# Reshaping a minibinder's sheet against a cofactor biosynthesis protein

We start with an 80-residue minibinder that lays a four-stranded sheet against a patch made mostly of loops. Its target is a dinitrogenase iron-molybdenum cofactor biosynthesis domain-containing protein. Every structure and every shift in binding here is computed, not measured.

The target: MIINSTSFKSITVDGKEYPYDIWIFADGTVKERNRNHEFTLEEFETITKGGPEVLIIGTGQYGVVKISEEVFKAAKEKAIEIIYDKTPEAIKRFNEVQGKKMAAAIHTTC

The starting design: GERVMIVRLDGDVLVVAIKEDGSVEAMIDFYDNNGNFVDIRLEFPANVSAEEVDRAFDELRRKYGEKMDEFKREFFEFIQ

Folding the sequences together gives this model.
């Protein structure tokens, strides 16, 4: 799976453009993410159900999404590595990770 | 470099970026009066007039209401 590109309100995964925020589940399923400027523990529990080793969080083109502190604690307890950045950088990190089970939550606007 | 302002207004967000070429981008993420999440992107060339910017925000005000007035004030405050 390759995330090809992103721009405002757009992300392309394996050649398909999604004009909204997305989740990529550990099984490779892509679903619409509910737009939110906060990444909560509830969202963390949802996106990590498949037991990923790495969770990529794209925080928006300008990094507006805030990650709740309890998310980092929960990730440590489950031995899940969180990698987060502005969405353009986060997709590069997603494509660079090899040999690990991965999930992603990607905000595509602000 | 790029000069960026981020303003958070009661859960809504305005981002204004002045690009290296002098063009200006504004991104507005907010909830409308029906609770729907709305995403707006405005882009202005480096030489855009204040009148053209003003007309763009007036259109947003007509469509989305008075909350656009605060975003407009923040925008002009930053780019001056």
């Amino acid at each position: 799976m390759i995330i090809n590109s992103t721009s405002f309100k757009s992300i392309t995964v394996d050649g398909k453009e999604y004009p909204y925020d997305i989740w990529i589940f550990a099984d490779g399923t892509v679903k619409e993410r509910n737009r939110n400027h906060e990444f909560t523990l509830e969202e963390f529990e949802t996106i990590t159900k498949g037991g990923p080793e790495v969770l990529i969080i794209g925080t928006g083109q300008y990094g507006v999404v805030k990650i709740s502190e309890e998310v980092f604690k929960a990730a440590k307890e489950k031995a899940i590595e969180i990698i987060y950045d502005k969405t353009p950088e986060a997709i590069k990190r997603f494509n660079e990770v090899q040999g690990k089970k991965m999930a992603a939550a990607i905000h595509t606007t602000c | 470099g790029e000069r960026v302002m981020i303003v958070r207004l009661d859960g809504d967000v305005l981002v204004v970026a002045i690009k290296e070429d002098g063009s200006v981008e504004a991104m507005i993420d907010f909830y409308d009066n029906n609770g729907n999440f709305v995403d707006i992107r405005l882009e202005f060339p480096a030489n855009v007039s204040a009148e053209e910017v003003d007309r763009a925000f007036d259109e947003l005000r007509r469509k989305y209401g008075e909350k656009m007035d605060e975003f407009k004030r923040e925008f002009f405050e930053f780019i001056q």

The binder's Val4, Val15, Ala17 and Met27 gather around target Tyr62, while its Glu2 and Glu25 hydrogen-bond to that tyrosine. Binder Val13 and Asp29 meet target His37 and Cys110, and the fourth strand runs past target Phe8 and Arg35. Each new design is made from the best so far, which we call the incumbent.

## E25Y+F37N

What E25Y+F37N does to predicted binding, relative to the start, is reduce it sharply. Binder Glu25 had hydrogen-bonded to target Tyr62, and binder Phe37 had rested against target Arg35 and His37. The new design cannot be placed reliably, so we cannot divide the blame between the changes.

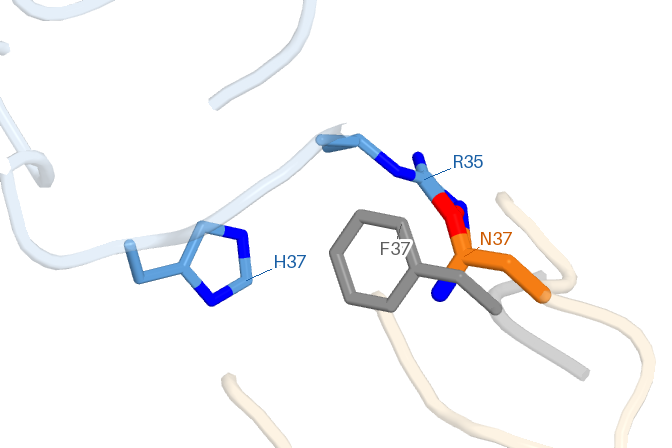
F37N beside target Arg35 and His37, with the old side chain gray, the new one orange and target residues blue. Throughout, dashed lines are the polar contacts of just the one model drawn; the text goes by what most predictions agree on, which may be fewer bonds.

## I40F

In the I40F design, predicted recognition of the target is poorer than in the incumbent. Either side chain only grazes target Phe8. Hydrogen bonds appear elsewhere, but binder Glu2 and Ala17 lose target Tyr62, and binder Arg8 stops leaning on target Lys66. Perhaps the larger ring shifts how the sheet sits.

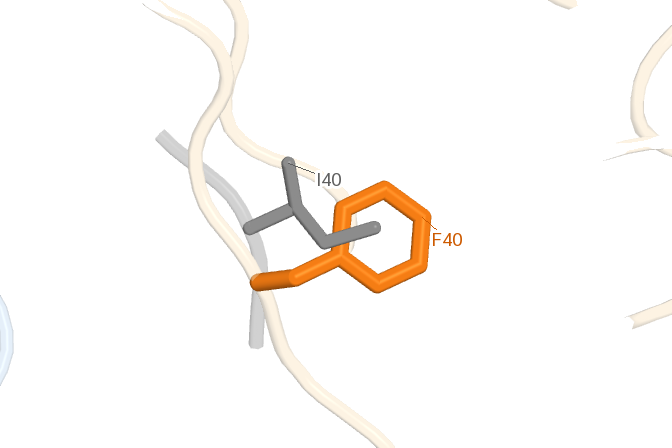
I40F, with no target residue near enough to draw.

## E2Y+E25M

For this binder, E2Y+E25M is predicted to hinder binding severely. Both glutamates that hydrogen-bond to target Tyr62 are gone, which may be the reason, though we have no dependable model of the new contacts.

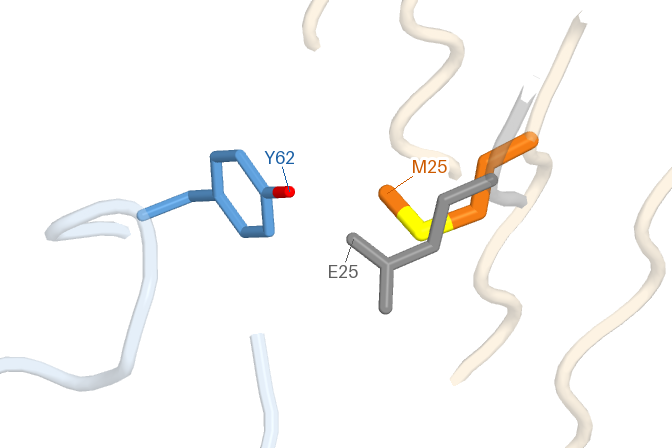
E25M beside target Tyr62.

## V15I+R41V

The V15I+R41V design is expected to bind the target far worse. In the incumbent, binder Val15 fits against target Tyr62 and Cys110, and binder Arg41 against target Phe8. Isoleucine might crowd its site, or valine might fall short of Phe8, but the placement is too uncertain to tell.

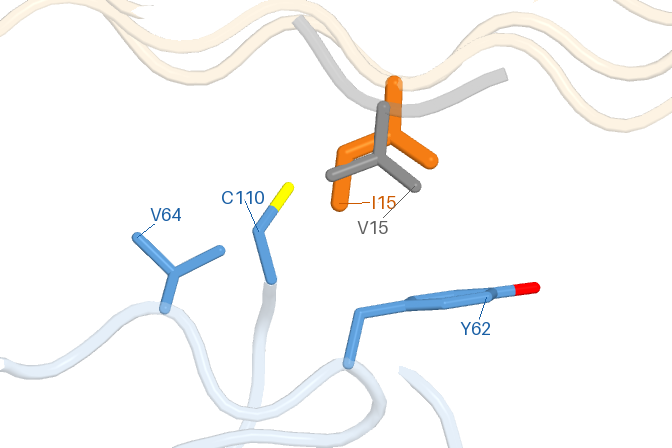
V15I among target Tyr62, Val64 and Cys110.

## E25M

E25M alone, on the binder's third strand, disfavors predicted binding. Methionine still touches target Tyr62 but gives up the hydrogen bond, so a polar partner seems to matter here. The loss is smaller than with E2Y+E25M, suggesting that E2Y adds harm in that pair.

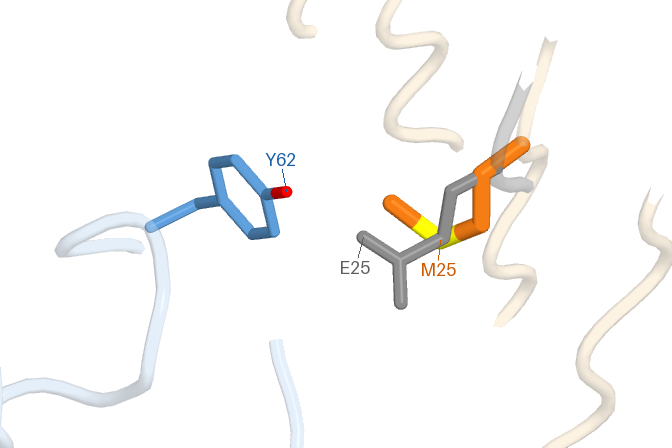
E25M next to target Tyr62.

## V13A

What V13A does to modelled binding is reduce it. Binder Val13, on the second strand, nestles among target His37, Val64 and Cys110. Removing two methyl groups probably leaves that space underfilled, although no trustworthy structure emerges to show it.

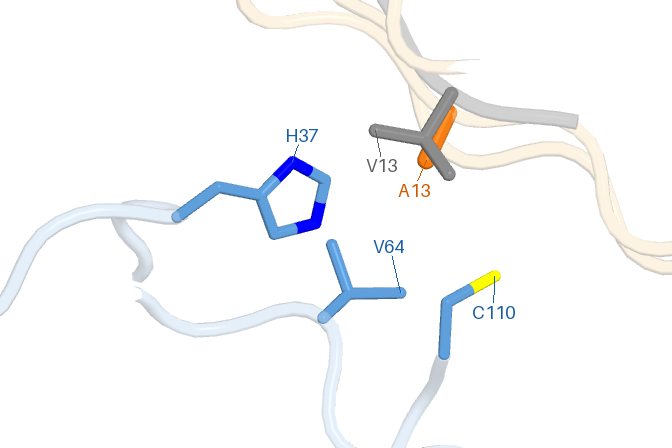
V13A among target His37, Val64 and Cys110.

## D39Y

With D39Y, computed recognition of the target falls below the incumbent's. Binder Asp39, on the fourth strand, forms a salt bridge with target Arg35 and touches target Phe8, Lys9 and Thr109. Tyrosine may be too bulky for that spot, but its own contacts remain unresolved.

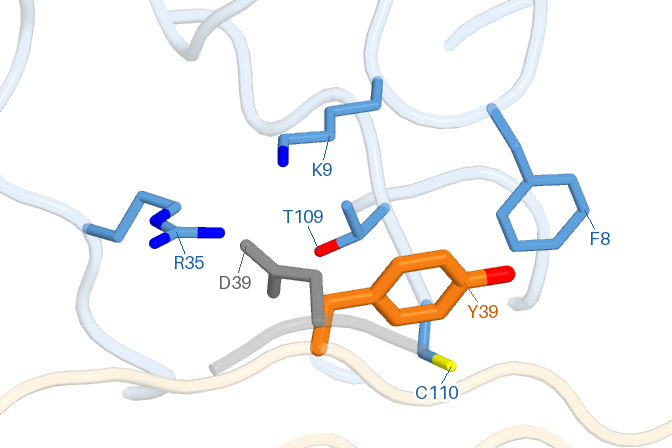
D39Y with target Phe8, Lys9, Arg35, Thr109 and Cys110.

## D39N

For this binder, D39N is predicted to be about binding-neutral. Asparagine keeps the same neighbors and trades the salt bridge with target Arg35 for a hydrogen bond. Binder Asp29 gains a hydrogen bond to the backbone of target Cys110, while binder Phe37 loses its backbone bond to Arg35. The charge at position 39 looks dispensable.

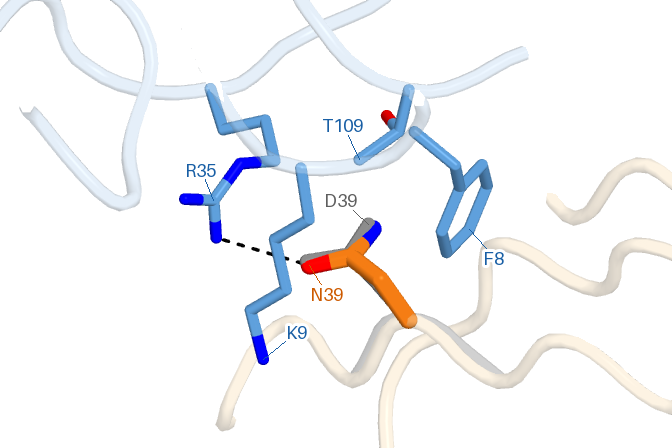
D39N among target Phe8, Lys9, Arg35 and Thr109.

## D39S

The D39S design is predicted to bind the target better. Serine stays against target Phe8 and Thr109 but lets go of Lys9 and the Arg35 salt bridge. Binder Asp29 again reaches the backbone of target Cys110, though that brought no net gain with asparagine. Taken together, the three substitutions suggest that small size suits this position. D39S is carried forward in the new incumbent.

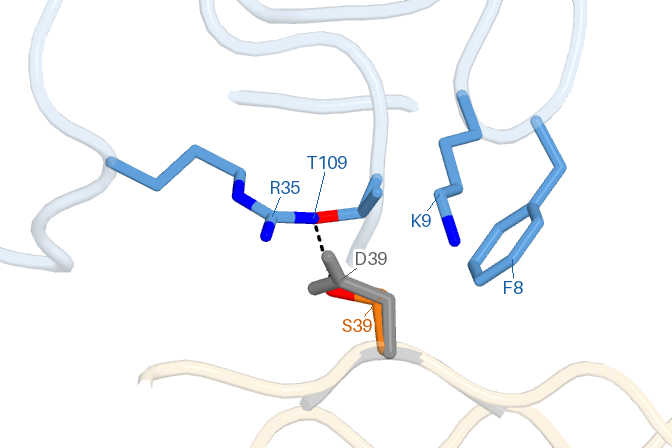
D39S among target Phe8, Lys9, Arg35 and Thr109.

## D54E

D54E, in the binder's first helix, has a roughly neutral influence on predicted binding. Neither acid makes lasting contact with the target, so an extra methylene has little to act on. We keep aspartate.

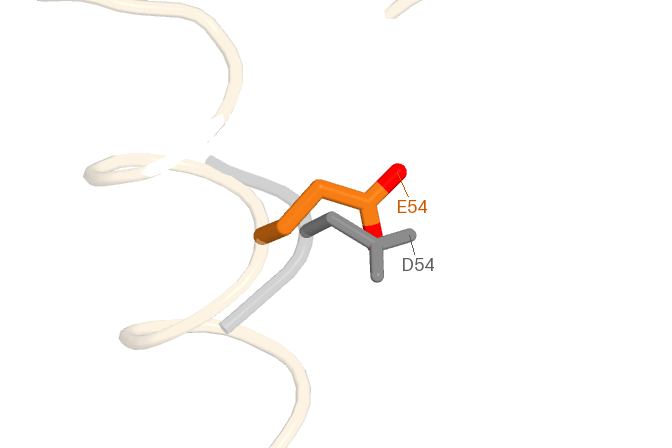
D54E, with no target residue within drawing range.

## G11N

What G11N does to computed binding is essentially nothing. Glycine in this binder loop only brushes target His37, whereas asparagine makes a backbone hydrogen bond to it. An added bond need not pay, perhaps because water serves equally well. The incumbent stands.

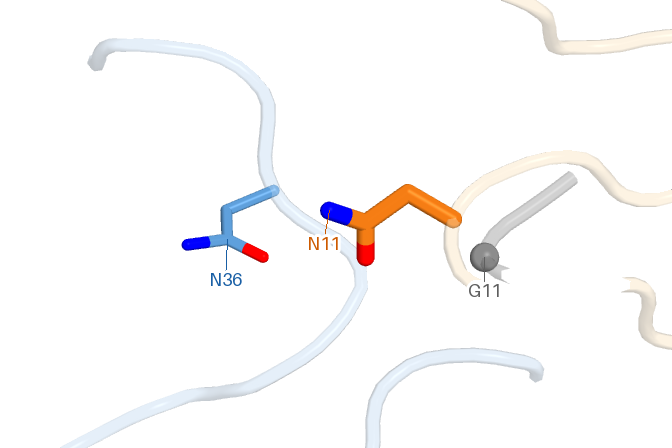
G11N near target Asn36.

## V4M

In the V4M design, modelled recognition is poorer than in the incumbent. Both side chains reach from the first strand to target Tyr62, so the contacts do not explain the loss. Compact valine may simply support the ring better than flexible methionine.

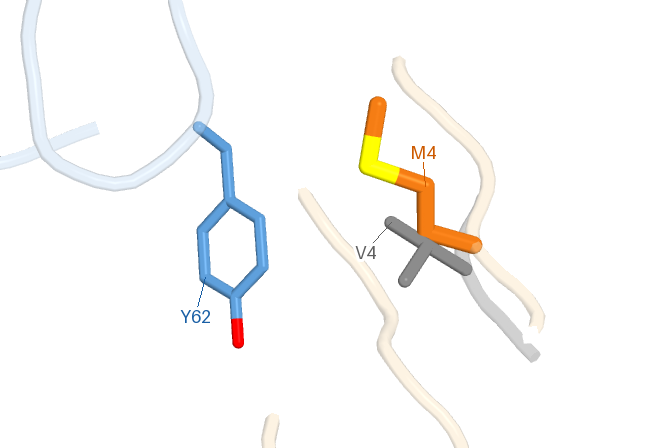
V4M beside target Tyr62.

## I28L

For this binder, I28L comes out about neutral for predicted binding. Both isomers make only glancing contact with target Cys110 from the third strand, so their branching probably matters little. Isoleucine stays.

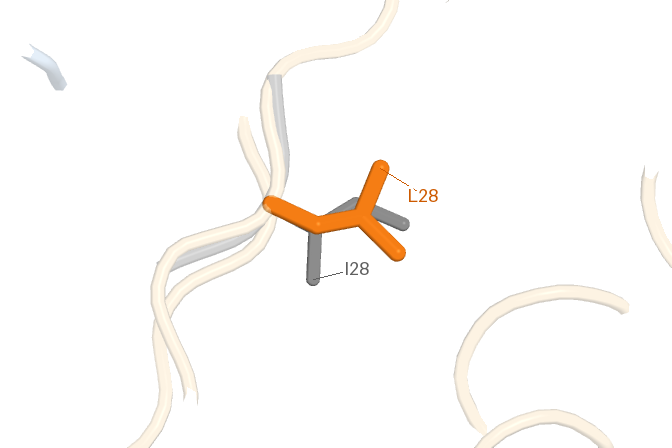
I28L, with no target residue close enough to show.

## G11R+R41L

The G11R+R41L design is expected to bind the target better. Binder Arg11, like the glycine before it, hardly meets target His37. Binder Leu41 takes over arginine's contact with target Phe8, and a nonpolar side chain is a plausible match for that ring. Neither change is tested alone, however, so the credit belongs to the pair, and both enter the incumbent.

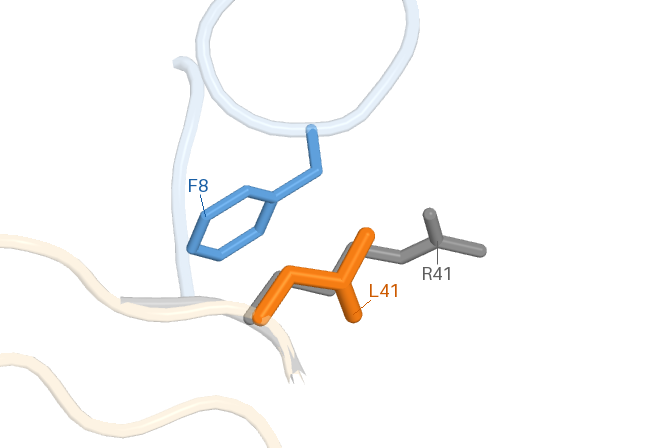
R41L beside target Phe8.

## R8E

R8E, on the binder's first strand, has little net influence on predicted binding. Arginine sits close to the like charge of target Lys66, and glutamate turns that into a salt bridge. But arginine's hydrogen bond to the backbone of target Val64 goes, as does the bond from binder Glu25 to target Tyr62. Gains and losses seem to cancel, and we keep arginine.

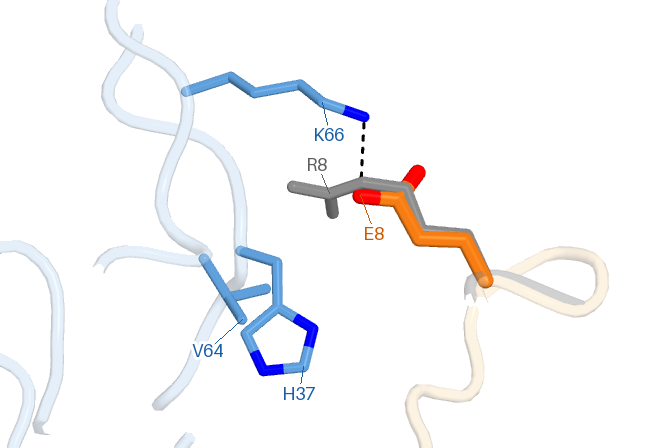
R8E with target His37, Val64 and Lys66.

## F37S

What F37S does to predicted binding is improve it greatly. Binder Phe37 had covered target Arg35 and His37, with a backbone hydrogen bond to Arg35, whereas serine scarcely reaches that arginine. The gains lie elsewhere: binder Ile6, Glu25 and Asp29 now press against target Val64, Tyr62 and Arg35, respectively. Removing the ring may let the whole sheet settle closer. F37S joins the incumbent.

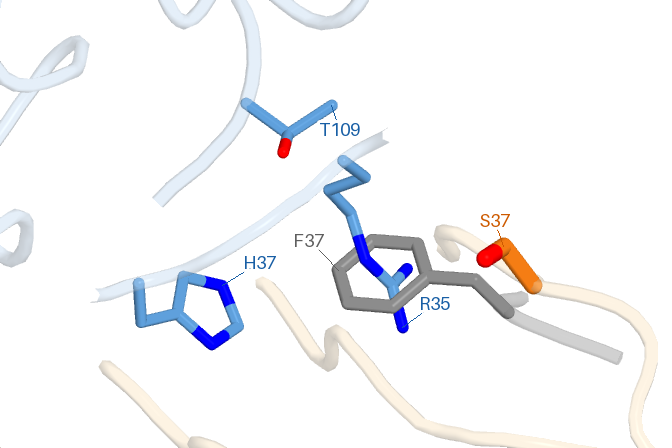
F37S with target Arg35, His37 and Thr109.

## V13S

In the V13S design, computed recognition is far poorer than in the incumbent. Serine hydrogen-bonds to target His37 but gives up valine's packing against His37, Val64 and Cys110. Binder Ile6 also loses target Val64, though binder Ser37 gains a bond to target Arg35. As with alanine, the likely problem is missing nonpolar bulk.

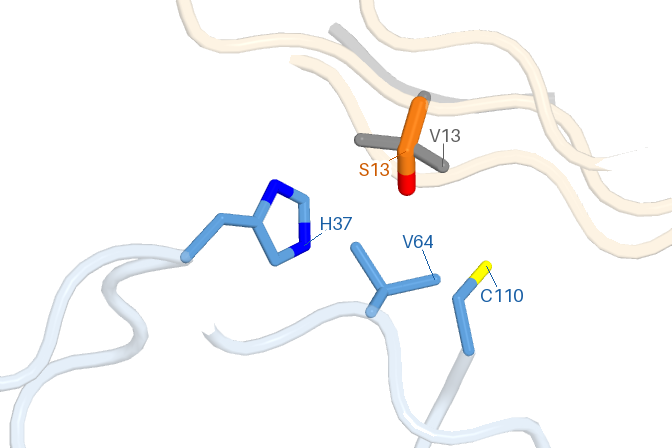
V13S among target His37, Val64 and Cys110.

## L41I

For this binder, L41I is predicted to hinder binding. Isoleucine still meets target Phe8, but binder Met27 loses target Gln61 and Cys110, and binder Glu25 no longer lies snugly against target Tyr62. Branching closer to the backbone may tilt the sheet, so leucine stays.

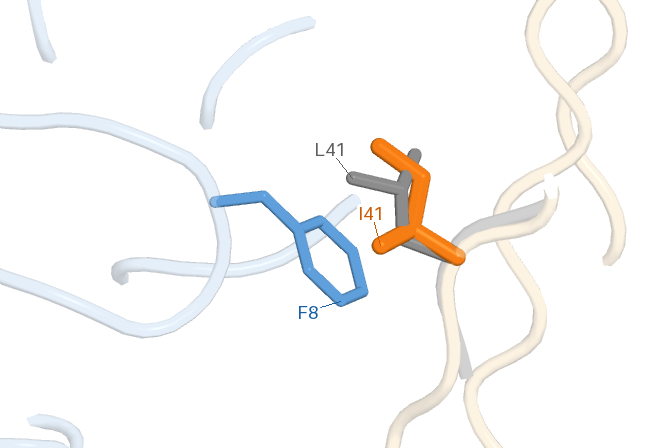
L41I beside target Phe8.

## G11R+F37S+D39S+R41L

The best design overall carries G11R+F37S+D39S+R41L. It is predicted to bind far better than the start, and its interface is modelled with confidence.

Its sequence: GERVMIVRLDRDVLVVAIKEDGSVEAMIDFYDNNGNSVSILLEFPANVSAEEVDRAFDELRRKYGEKMDEFKREFFEFIQ

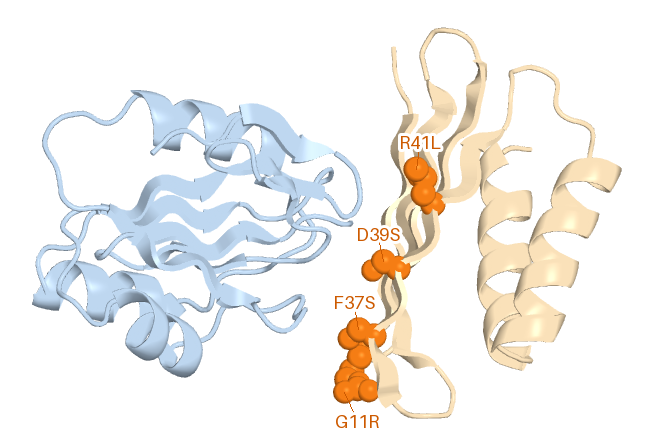
The final complex, with the target pale blue, the binder pale orange and the side chains of G11R+F37S+D39S+R41L as orange spheres.

So what does this target want? The predictions favor a compact nonpolar center on the binder: Val13 against target His37, Val64 and Cys110, and Val4, Val15, Ala17 and Met27 around target Tyr62. They favor keeping polar partners alongside, with binder Glu2 and Glu25 bonding to that tyrosine and binder Asp29 engaging target Arg35, His37, Thr109 and Cys110.

On the binder's fourth strand, they favor small serines at 37 and 39, and leucine at 41 against target Phe8, a change that arrives together with arginine at 11. They disfavor a smaller or polar residue at 13, methionine at 4 or 25, tyrosine at 39, phenylalanine at 40 and isoleucine at 41. Across these models, how the whole sheet fits appears to count for more than any one added hydrogen bond or salt bridge.